The target is an HPt domain-containing protein from Desulfovibrionaceae, and the sequence here may be just one domain of it. The site is a helical surface, and the binder is a nanobody, numbered sequentially along its chain rather than by an antibody scheme. All structures and binding outcomes here come from computation, not measurement.

Target: MDAASIAGALGKIGYDVDLYLDLCRICLQEIPVLRERLAGCPAQGSEEVFRLAHSCKNTCGAIGADICAALCARVETAARAGDAGETGALVGELVPELVRVEATVRRVLEDPVAYGLVPPE

Starting nanobody: QVQLVESGGGLAQAGGSLRLSCAASGRTFDIVSVAWFRQPPGKEREFVAAGFIESRSAYYADSVKGRFTISRDNAKNTVYLQMNSLKPEDTAVYYCAASDGIVLDPPEEYDYWGQGTQVTVSS

Computed backbone of the complex, before any changes:
Amino acid sequence: MDAASIAGALGKIGYDVDLYLDLCRICLQEIPVLRERLAGCPAQGSEEVFRLAHSCKNTCGAIGADICAALCARVETAARAGDAGETGALVGELVPELVRVEATVRRVLEDPVAYGLVPPE
Amino acid sequence: QVQLVESGGGLAQAGGSLRLSCAASGRTFDIVSVAWFRQPPGKEREFVAAGFIESRSAYYADSVKGRFTISRDNAKNTVYLQMNSLKPEDTAVYYCAASDGIVLDPPEEYDYWGQGTQVTVSS
Repeated sequence: MDAASIAGALGKIGYDVDLYLDLCRICLQEIPVLRERLAGCPAQGSEEVFRLAHSCKNTCGAIGADICAALCARVETAARAGDAGETGALVGELVPELVRVEATVRRVLEDPVAYGLVPPE
Repeated sequence: QVQLVESGGGLAQAGGSLRLSCAASGRTFDIVSVAWFRQPPGKEREFVAAGFIESRSAYYADSVKGRFTISRDNAKNTVYLQMNSLKPEDTAVYYCAASDGIVLDPPEEYDYWGQGTQVTVSS
């Protein structure tokens, strides 16, 4: 997640920095739960994996975590196709990416100015 | 697995107020985003407002900012749309929508939809 991706996400909400930071806070609450549920992938049905990936795609996309959102979309497609092997492999890539997104979102919230997130006066 | 039912629509005068309710039932604990959309007569469905679980922040269409407020009562699994300073242009069928993820204004990203409630604002 970089400055250009954050700027893109801000543009979708009219550059409302306060709203963007609230979306980041929601992401921090949701990502650990999504990661834990996805890590149990072989024990879950393809419908549950599809639903988790769909939710994760939207959540990551909303804050500009575009690499994560793209991985979520690939998991979503593989799960819908019933391709358990590809789904498992893609979840194996997605779980570490969720860890990276969580760490970045924490840094954004700790120092928003470093990421170009300056509230209007 | 989530059902949404709107209520509170009806007839109002321009400048008046209405409060819409959206009751959610089923597997509601996963819902992260809730929204209101509307479909004016002869027009496509358009975004009105979005709210998020555990956040006081909301996202509004420009046409309703300052007049409409989205809120929720988590104990009742109910979302509200307070509509003040109503205009004839607000006449539409109003739909409640929900998602398990963060979603703003694209209707195709909302997974659950209500049946709609009619709001008519006379001049």

The target offers a hydrophobic stretch (I13, L19, L23, I26), acidic D22 and E30, basic R37 and R51, and a polar run of H54, S55, N58 and T59. The nanobody's CDR1 lies by the arginines, CDR2 covers the hydrophobic stretch and D22, and CDR3 spans hydrophobic and polar residues. Mutations are always in the nanobody, and each variant is compared with the baseline, the best design up to that point.

We begin with G101H and I102M in CDR3. G101 grazes the target's S55, N58 and T59, while I102 packs against its L23, I26, T59 and A62 and makes a backbone hydrogen bond to T59. With both mutations in place, the target is predicted to be engaged worse than by the starting design, which remains the baseline. H101 gains a hydrogen bond to N58, but M102 loses A62 and the backbone bond, and the nanobody's D30 lets go of the target's R37. The loop may sit differently, though either mutation could be responsible.

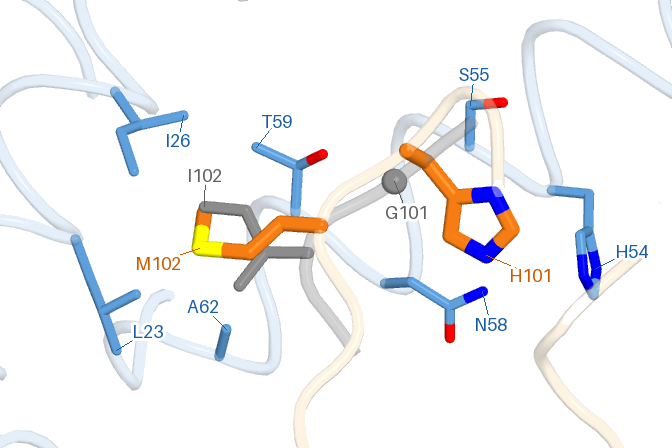
I102M and G101H near the target's L23, I26, N58, T59 and A62, with old side chains in gray, new ones in orange and target residues in blue. Each close-up shows one of several predicted models, with close polar atoms joined by dashes; the description keeps to bonds found in a majority of the models.

F29S changes a CDR1 residue that has no steady contact with the target. In terms of predicted binding, it is an improvement, and it becomes the baseline. S29 makes no steady contact either, although the nanobody's E54 now packs against the target's Q29. An indirect effect on loop shape is possible, but the contacts do not really explain the gain.

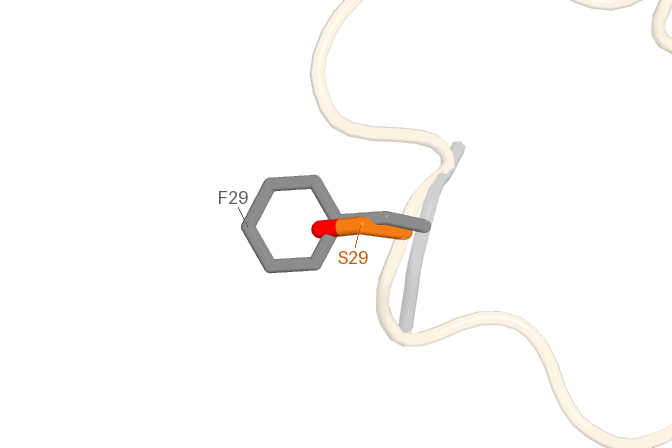
F29S, with no target residue close enough to be drawn.

Next come I53V in CDR2 and D100F in CDR3. I53 has no lasting contact, whereas D100 forms a salt bridge with the target's R51 and a backbone hydrogen bond to its S55. Here the pair raises predicted binding, and both mutations are carried forward. V53 stays out of contact and F100 only brushes S55. The salt bridge is evidently expendable, perhaps because exposed ion pairs must compete with water, but we cannot say which mutation brings the gain.

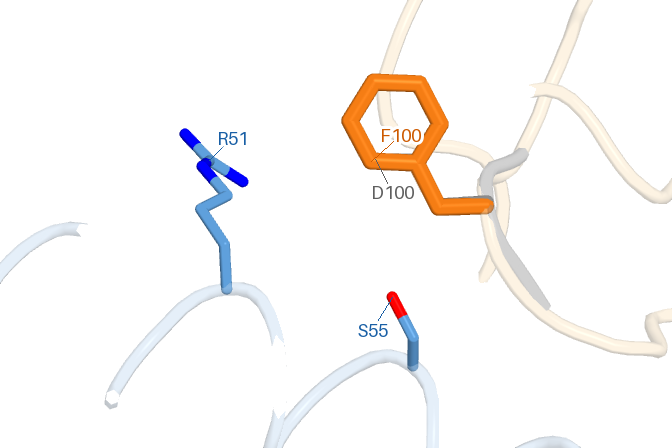
D100F beside the target's R51 and S55.

Y59R and E109R introduce arginines into CDR2 and CDR3. Y59 rests on the target's I13 and L19, and E109 just reaches its H54 and N58. The modelled variant engages the target far worse than the baseline and is dropped. Neither arginine finds a steady partner, and the nanobody's S57 and V103 lose packing as well. Taking an aromatic ring off a hydrophobic patch is the likelier cause, although E109R may contribute.

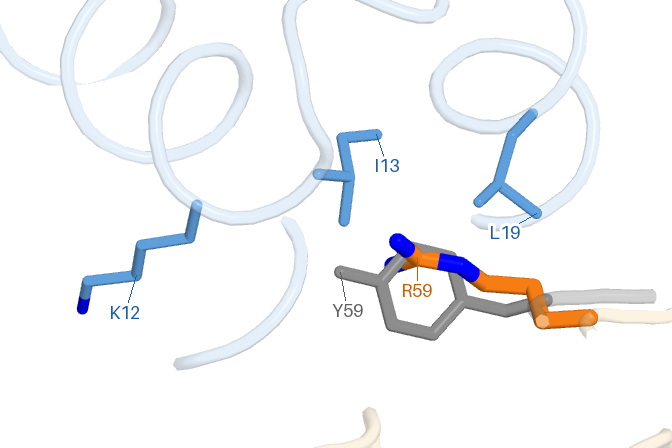
Y59R with the target's K12, I13 and L19.

Y59V and I102Y together alter the ring over the target's I13 and L19 and the isoleucine against its L23, I26, T59 and A62. For predicted binding, this is a large step backward, so the baseline stands. The nanobody cannot be placed with confidence, leaving no new contacts to interpret. Valine may be too short and tyrosine too bulky, but that is an inference from size alone.

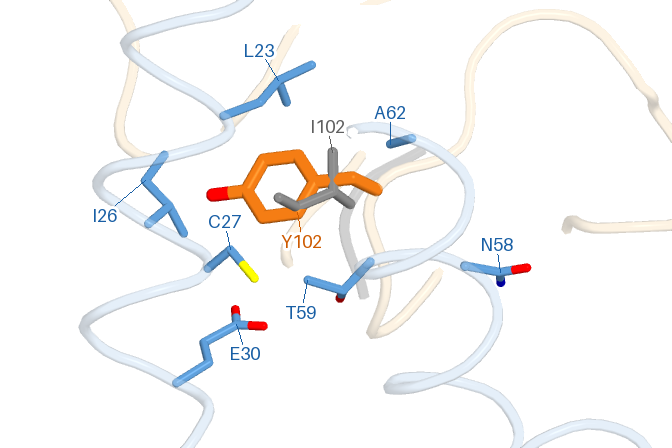
I102Y among target residues including L23, I26, T59 and A62.

Another variant combines S57R with S99T. In CDR2, S57 packs against the target's D22 and hydrogen-bonds to it; in CDR3, S99 makes only glancing contact with the target's N58. These mutations sharply lower computed binding and are not kept. One might expect arginine to pair with D22, but R57 lies against the target's D18 and L19 instead, and the nanobody's Y59 loses L19. T99 has no steady contact. The long side chain probably overshoots a partner that serine reaches neatly.

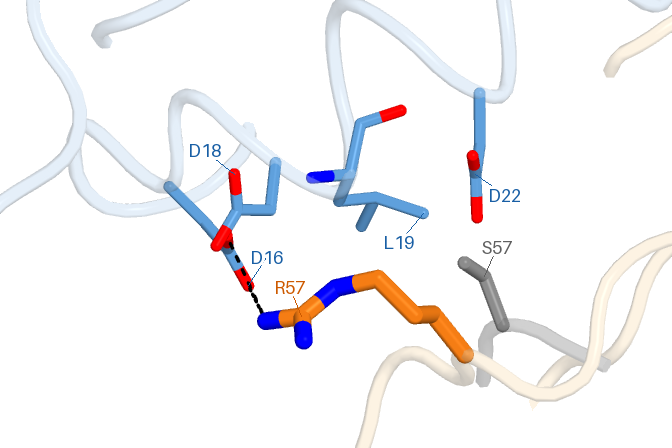
S57R near the target's D16, D18, L19 and D22.

E54K and P106S come next. E54, in CDR2, lightly touches the target's I26 and Q29, and P106, in CDR3, has no stable contact. With these in place, the target is predicted to be engaged better, and this variant becomes the baseline. K54 packs on Q29 and forms a salt bridge with the target's E30, while S106 remains out of contact. Removing a negative charge near E30 plausibly helps, though a contribution from P106S cannot be excluded.

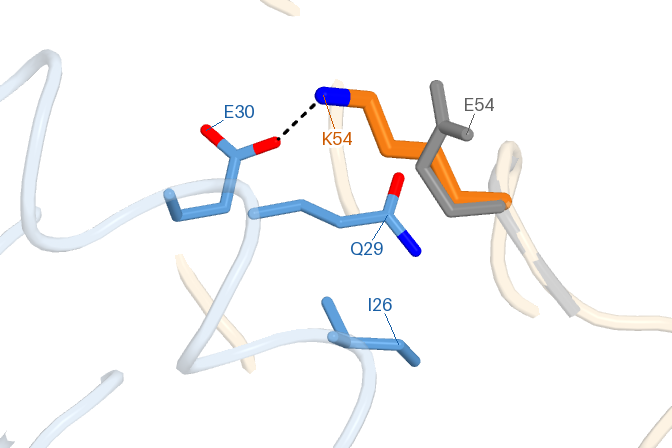
E54K alongside the target's I26, Q29 and E30.

S57Y, on its own, replaces the serine that hydrogen-bonds to the target's D22. In predicted binding it falls far behind the baseline and is discarded. Y57 packs against the target's D18, L19 and D22, but the hydrogen bond is gone. Together with the arginine variant, this suggests that a small polar group at the right distance matters more here than additional contact surface.

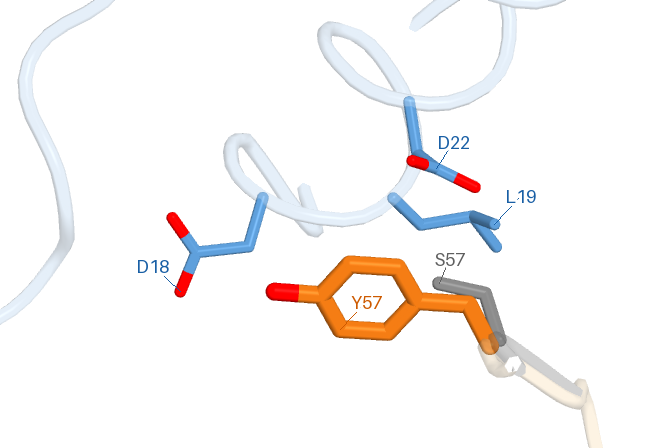
S57Y next to the target's D18, L19 and D22.

F52K is paired with V103L. F52, in CDR2, covers the target's L23 and I26, and V103, in CDR3, leans on its N58. Here predicted binding drops steeply, and the baseline is unchanged. No reliable binding orientation emerges. Lysine is the natural suspect, since burying a charge against aliphatic side chains is costly, but this variant does not separate the mutations.

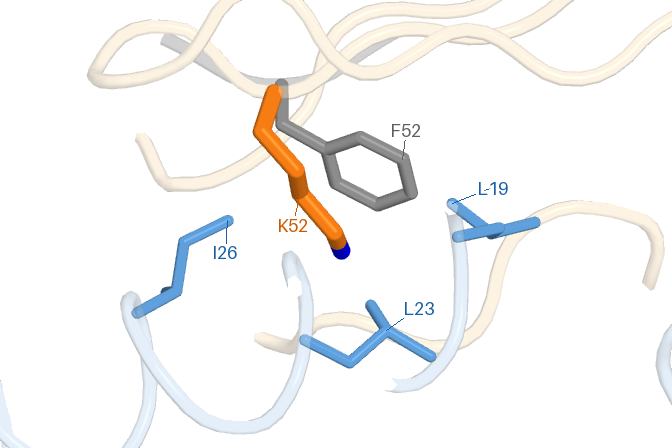
F52K with the target's L19, L23 and I26.

V103L is also tried with F100V. In the current baseline, F100 packs against the target's R51, and V103 against its N58. This combination is predicted to engage the target worse than the baseline and is set aside. L103 keeps N58, while V100 exchanges the R51 contact for packing and a backbone hydrogen bond with the target's S55. Valine may be too short to reach R51, or leucine may fit less well. Since L103 permits a defined complex here, suspicion for the preceding collapse falls more heavily on F52K.

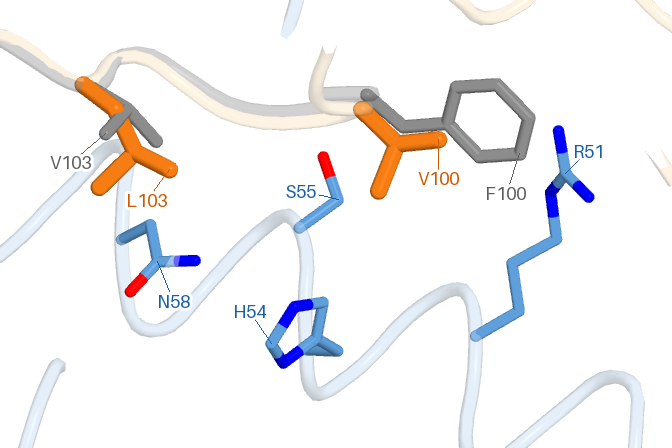
F100V and V103L near the target's R51, H54, S55 and N58.

F100E puts an acid in place of the ring that lies on the target's R51. In terms of predicted binding, it is neither a gain nor a loss, and F100 stays. E100 packs on R51, forms a salt bridge with it and makes the backbone hydrogen bond to the target's S55. These very different side chains both reach the arginine, so reach may count for more than charge.

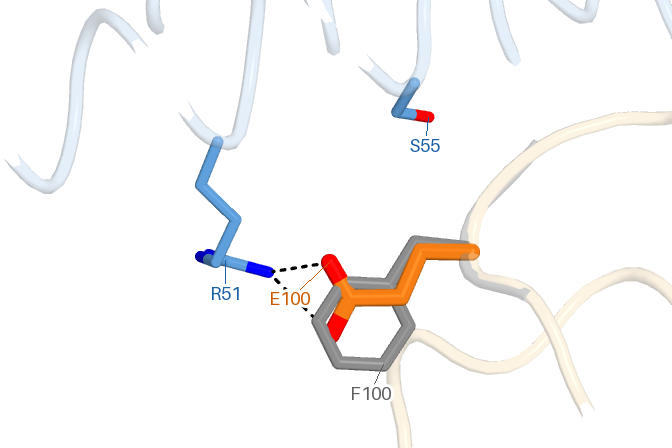
F100E beside the target's R51 and S55.

S99A removes a hydroxyl from a residue that skims the target's N58. The mutation keeps computed binding about steady and is not adopted. A99 has no steady contact, and neighbouring F100 adds packing against the target's H54 and S55 without evident benefit. The serine hydroxyl seems to contribute little.

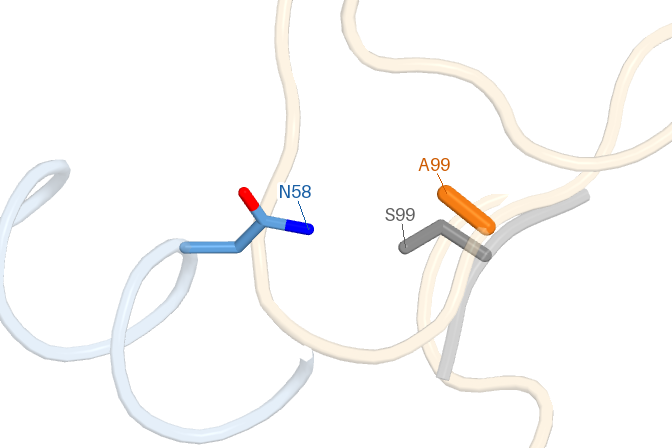
S99A near the target's N58.

D30R and G101I change CDR1 and CDR3 together. D30 forms a salt bridge with the target's R37, and G101 sits lightly against its S55 and T59. With both present, the target is predicted to be engaged far worse, and the baseline holds. R30 now brings a positive charge close to R37, and I101 presses on the target's S55 and N58. The nanobody's R27 also loses its salt bridge to the target's E48, and V32 comes off the target's E30. Repulsion and crowding are both plausible causes.

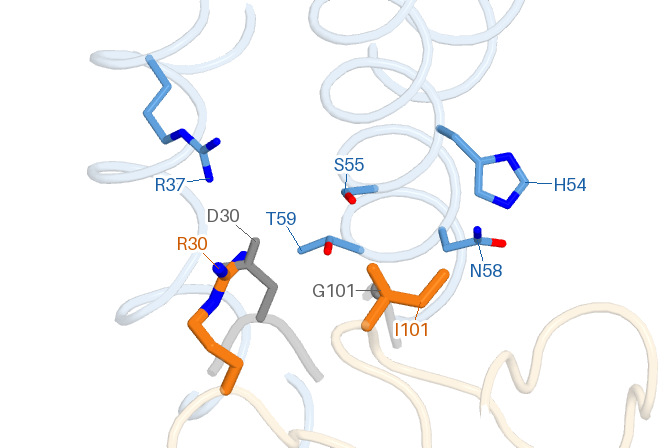
G101I and D30R with the target's R37, H54, S55, N58 and T59.

G101S alone adds a small side chain where glycine grazes the target's S55 and T59. For predicted binding, it is a major setback, and glycine is retained. S101 packs on S55 and hydrogen-bonds to the target's N58, but I102 loses L23 and its backbone bond to T59, and V103 loses N58. Glycine probably allows a close approach or a backbone conformation that seats the residues following it, so the new hydrogen bond comes at their expense.

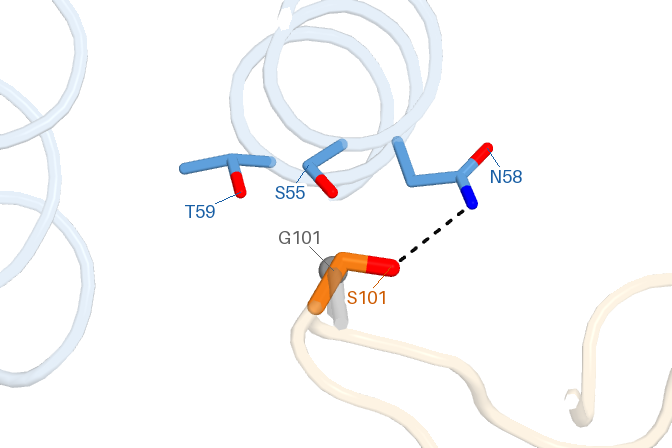
G101S by the target's S55, N58 and T59.

S99D and G101D place acids in CDR3, where S99 skims the target's N58 and G101 its S55 and T59. Here the mutations greatly lower predicted binding, and neither is kept. D99 finds no steady partner. D101 hydrogen-bonds to S55 and N58, yet CDR1 loses its salt bridges to the target's R37 and E48. This fits the idea that a side chain at 101 shifts the nanobody, although S99D may add to the cost.

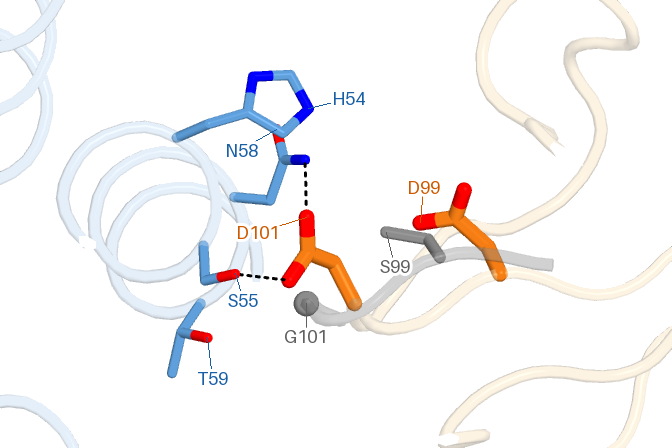
G101D and S99D near the target's H54, S55, N58 and T59.

Y59D is combined with I102T. In this baseline, Y59 packs on the target's I13 and L19 and hydrogen-bonds to the backbone of its K12, while I102 retains its contacts with L23, I26, T59 and A62. The variant is predicted to engage the target far worse and is dropped. Its placement is too uncertain to assign contacts. Both mutations put smaller, more polar groups against largely hydrophobic surface, which probably explains the loss, though their shares are unknown.

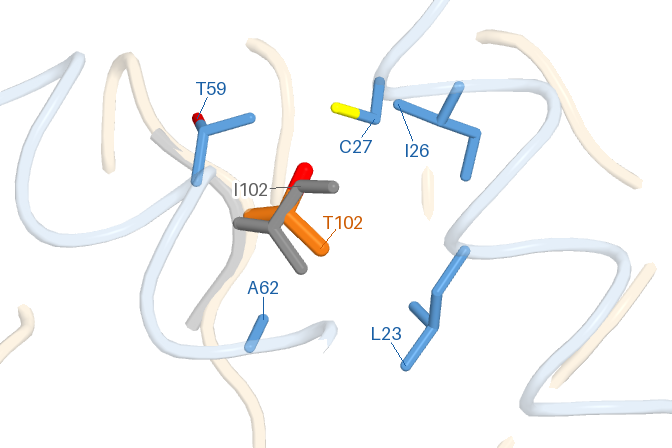
I102T among the target's L23, I26, C27, T59 and A62.

K54Q neutralizes the lysine that packs on the target's Q29 and pairs with its E30. In predicted binding it is about level with the baseline, so K54 stays. Q54 keeps the Q29 packing without the salt bridge. The earlier gain may therefore owe more to removing glutamate, or to P106S, than to creating an ion pair.

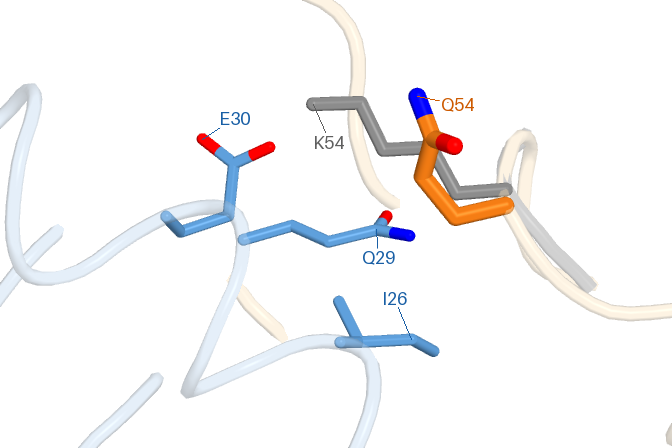
K54Q alongside the target's I26, Q29 and E30.

The best design overall carries F29S, I53V, E54K, D100F and P106S. It is predicted to bind far better than the starting nanobody, and its interface is modelled with confidence.

Final nanobody: QVQLVESGGGLAQAGGSLRLSCAASGRTSDIVSVAWFRQPPGKEREFVAAGFVKSRSAYYADSVKGRFTISRDNAKNTVYLQMNSLKPEDTAVYYCAASFGIVLDSPEEYDYWGQGTQVTVSS

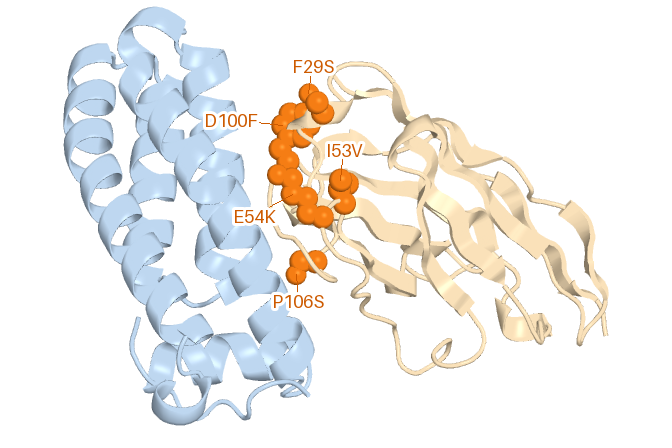
The whole final complex, with the target in pale blue, the nanobody in pale orange and the side chains that differ from the start as orange spheres.

For this target, the predictions favor keeping the hydrophobic stretch covered: the nanobody's F52 and I102 over the target's L23 and I26, and its Y59 and L104 over I13. Every variant altering 52, 59 or 102 loses predicted binding, though always with a second mutation present, so aromatic rings at 52 and 59 and isoleucine at 102 are the supported choices. The most direct evidence is for glycine at 101, where even serine is costly, and for a small hydrogen-bonding serine at 57 facing the target's D22.

Around that core, the predictions allow more freedom. Position 100 accepts phenylalanine or glutamate against the target's R51, and position 54 accepts lysine or glutamine near its Q29 and E30. Keeping the nanobody's D30 opposite R37 looks prudent, and serine at 29 helps without a direct contact. What the predictions disfavor is charge on the hydrophobic patch, bulk at 57, and side chains at 101 that gain local contacts while unseating others.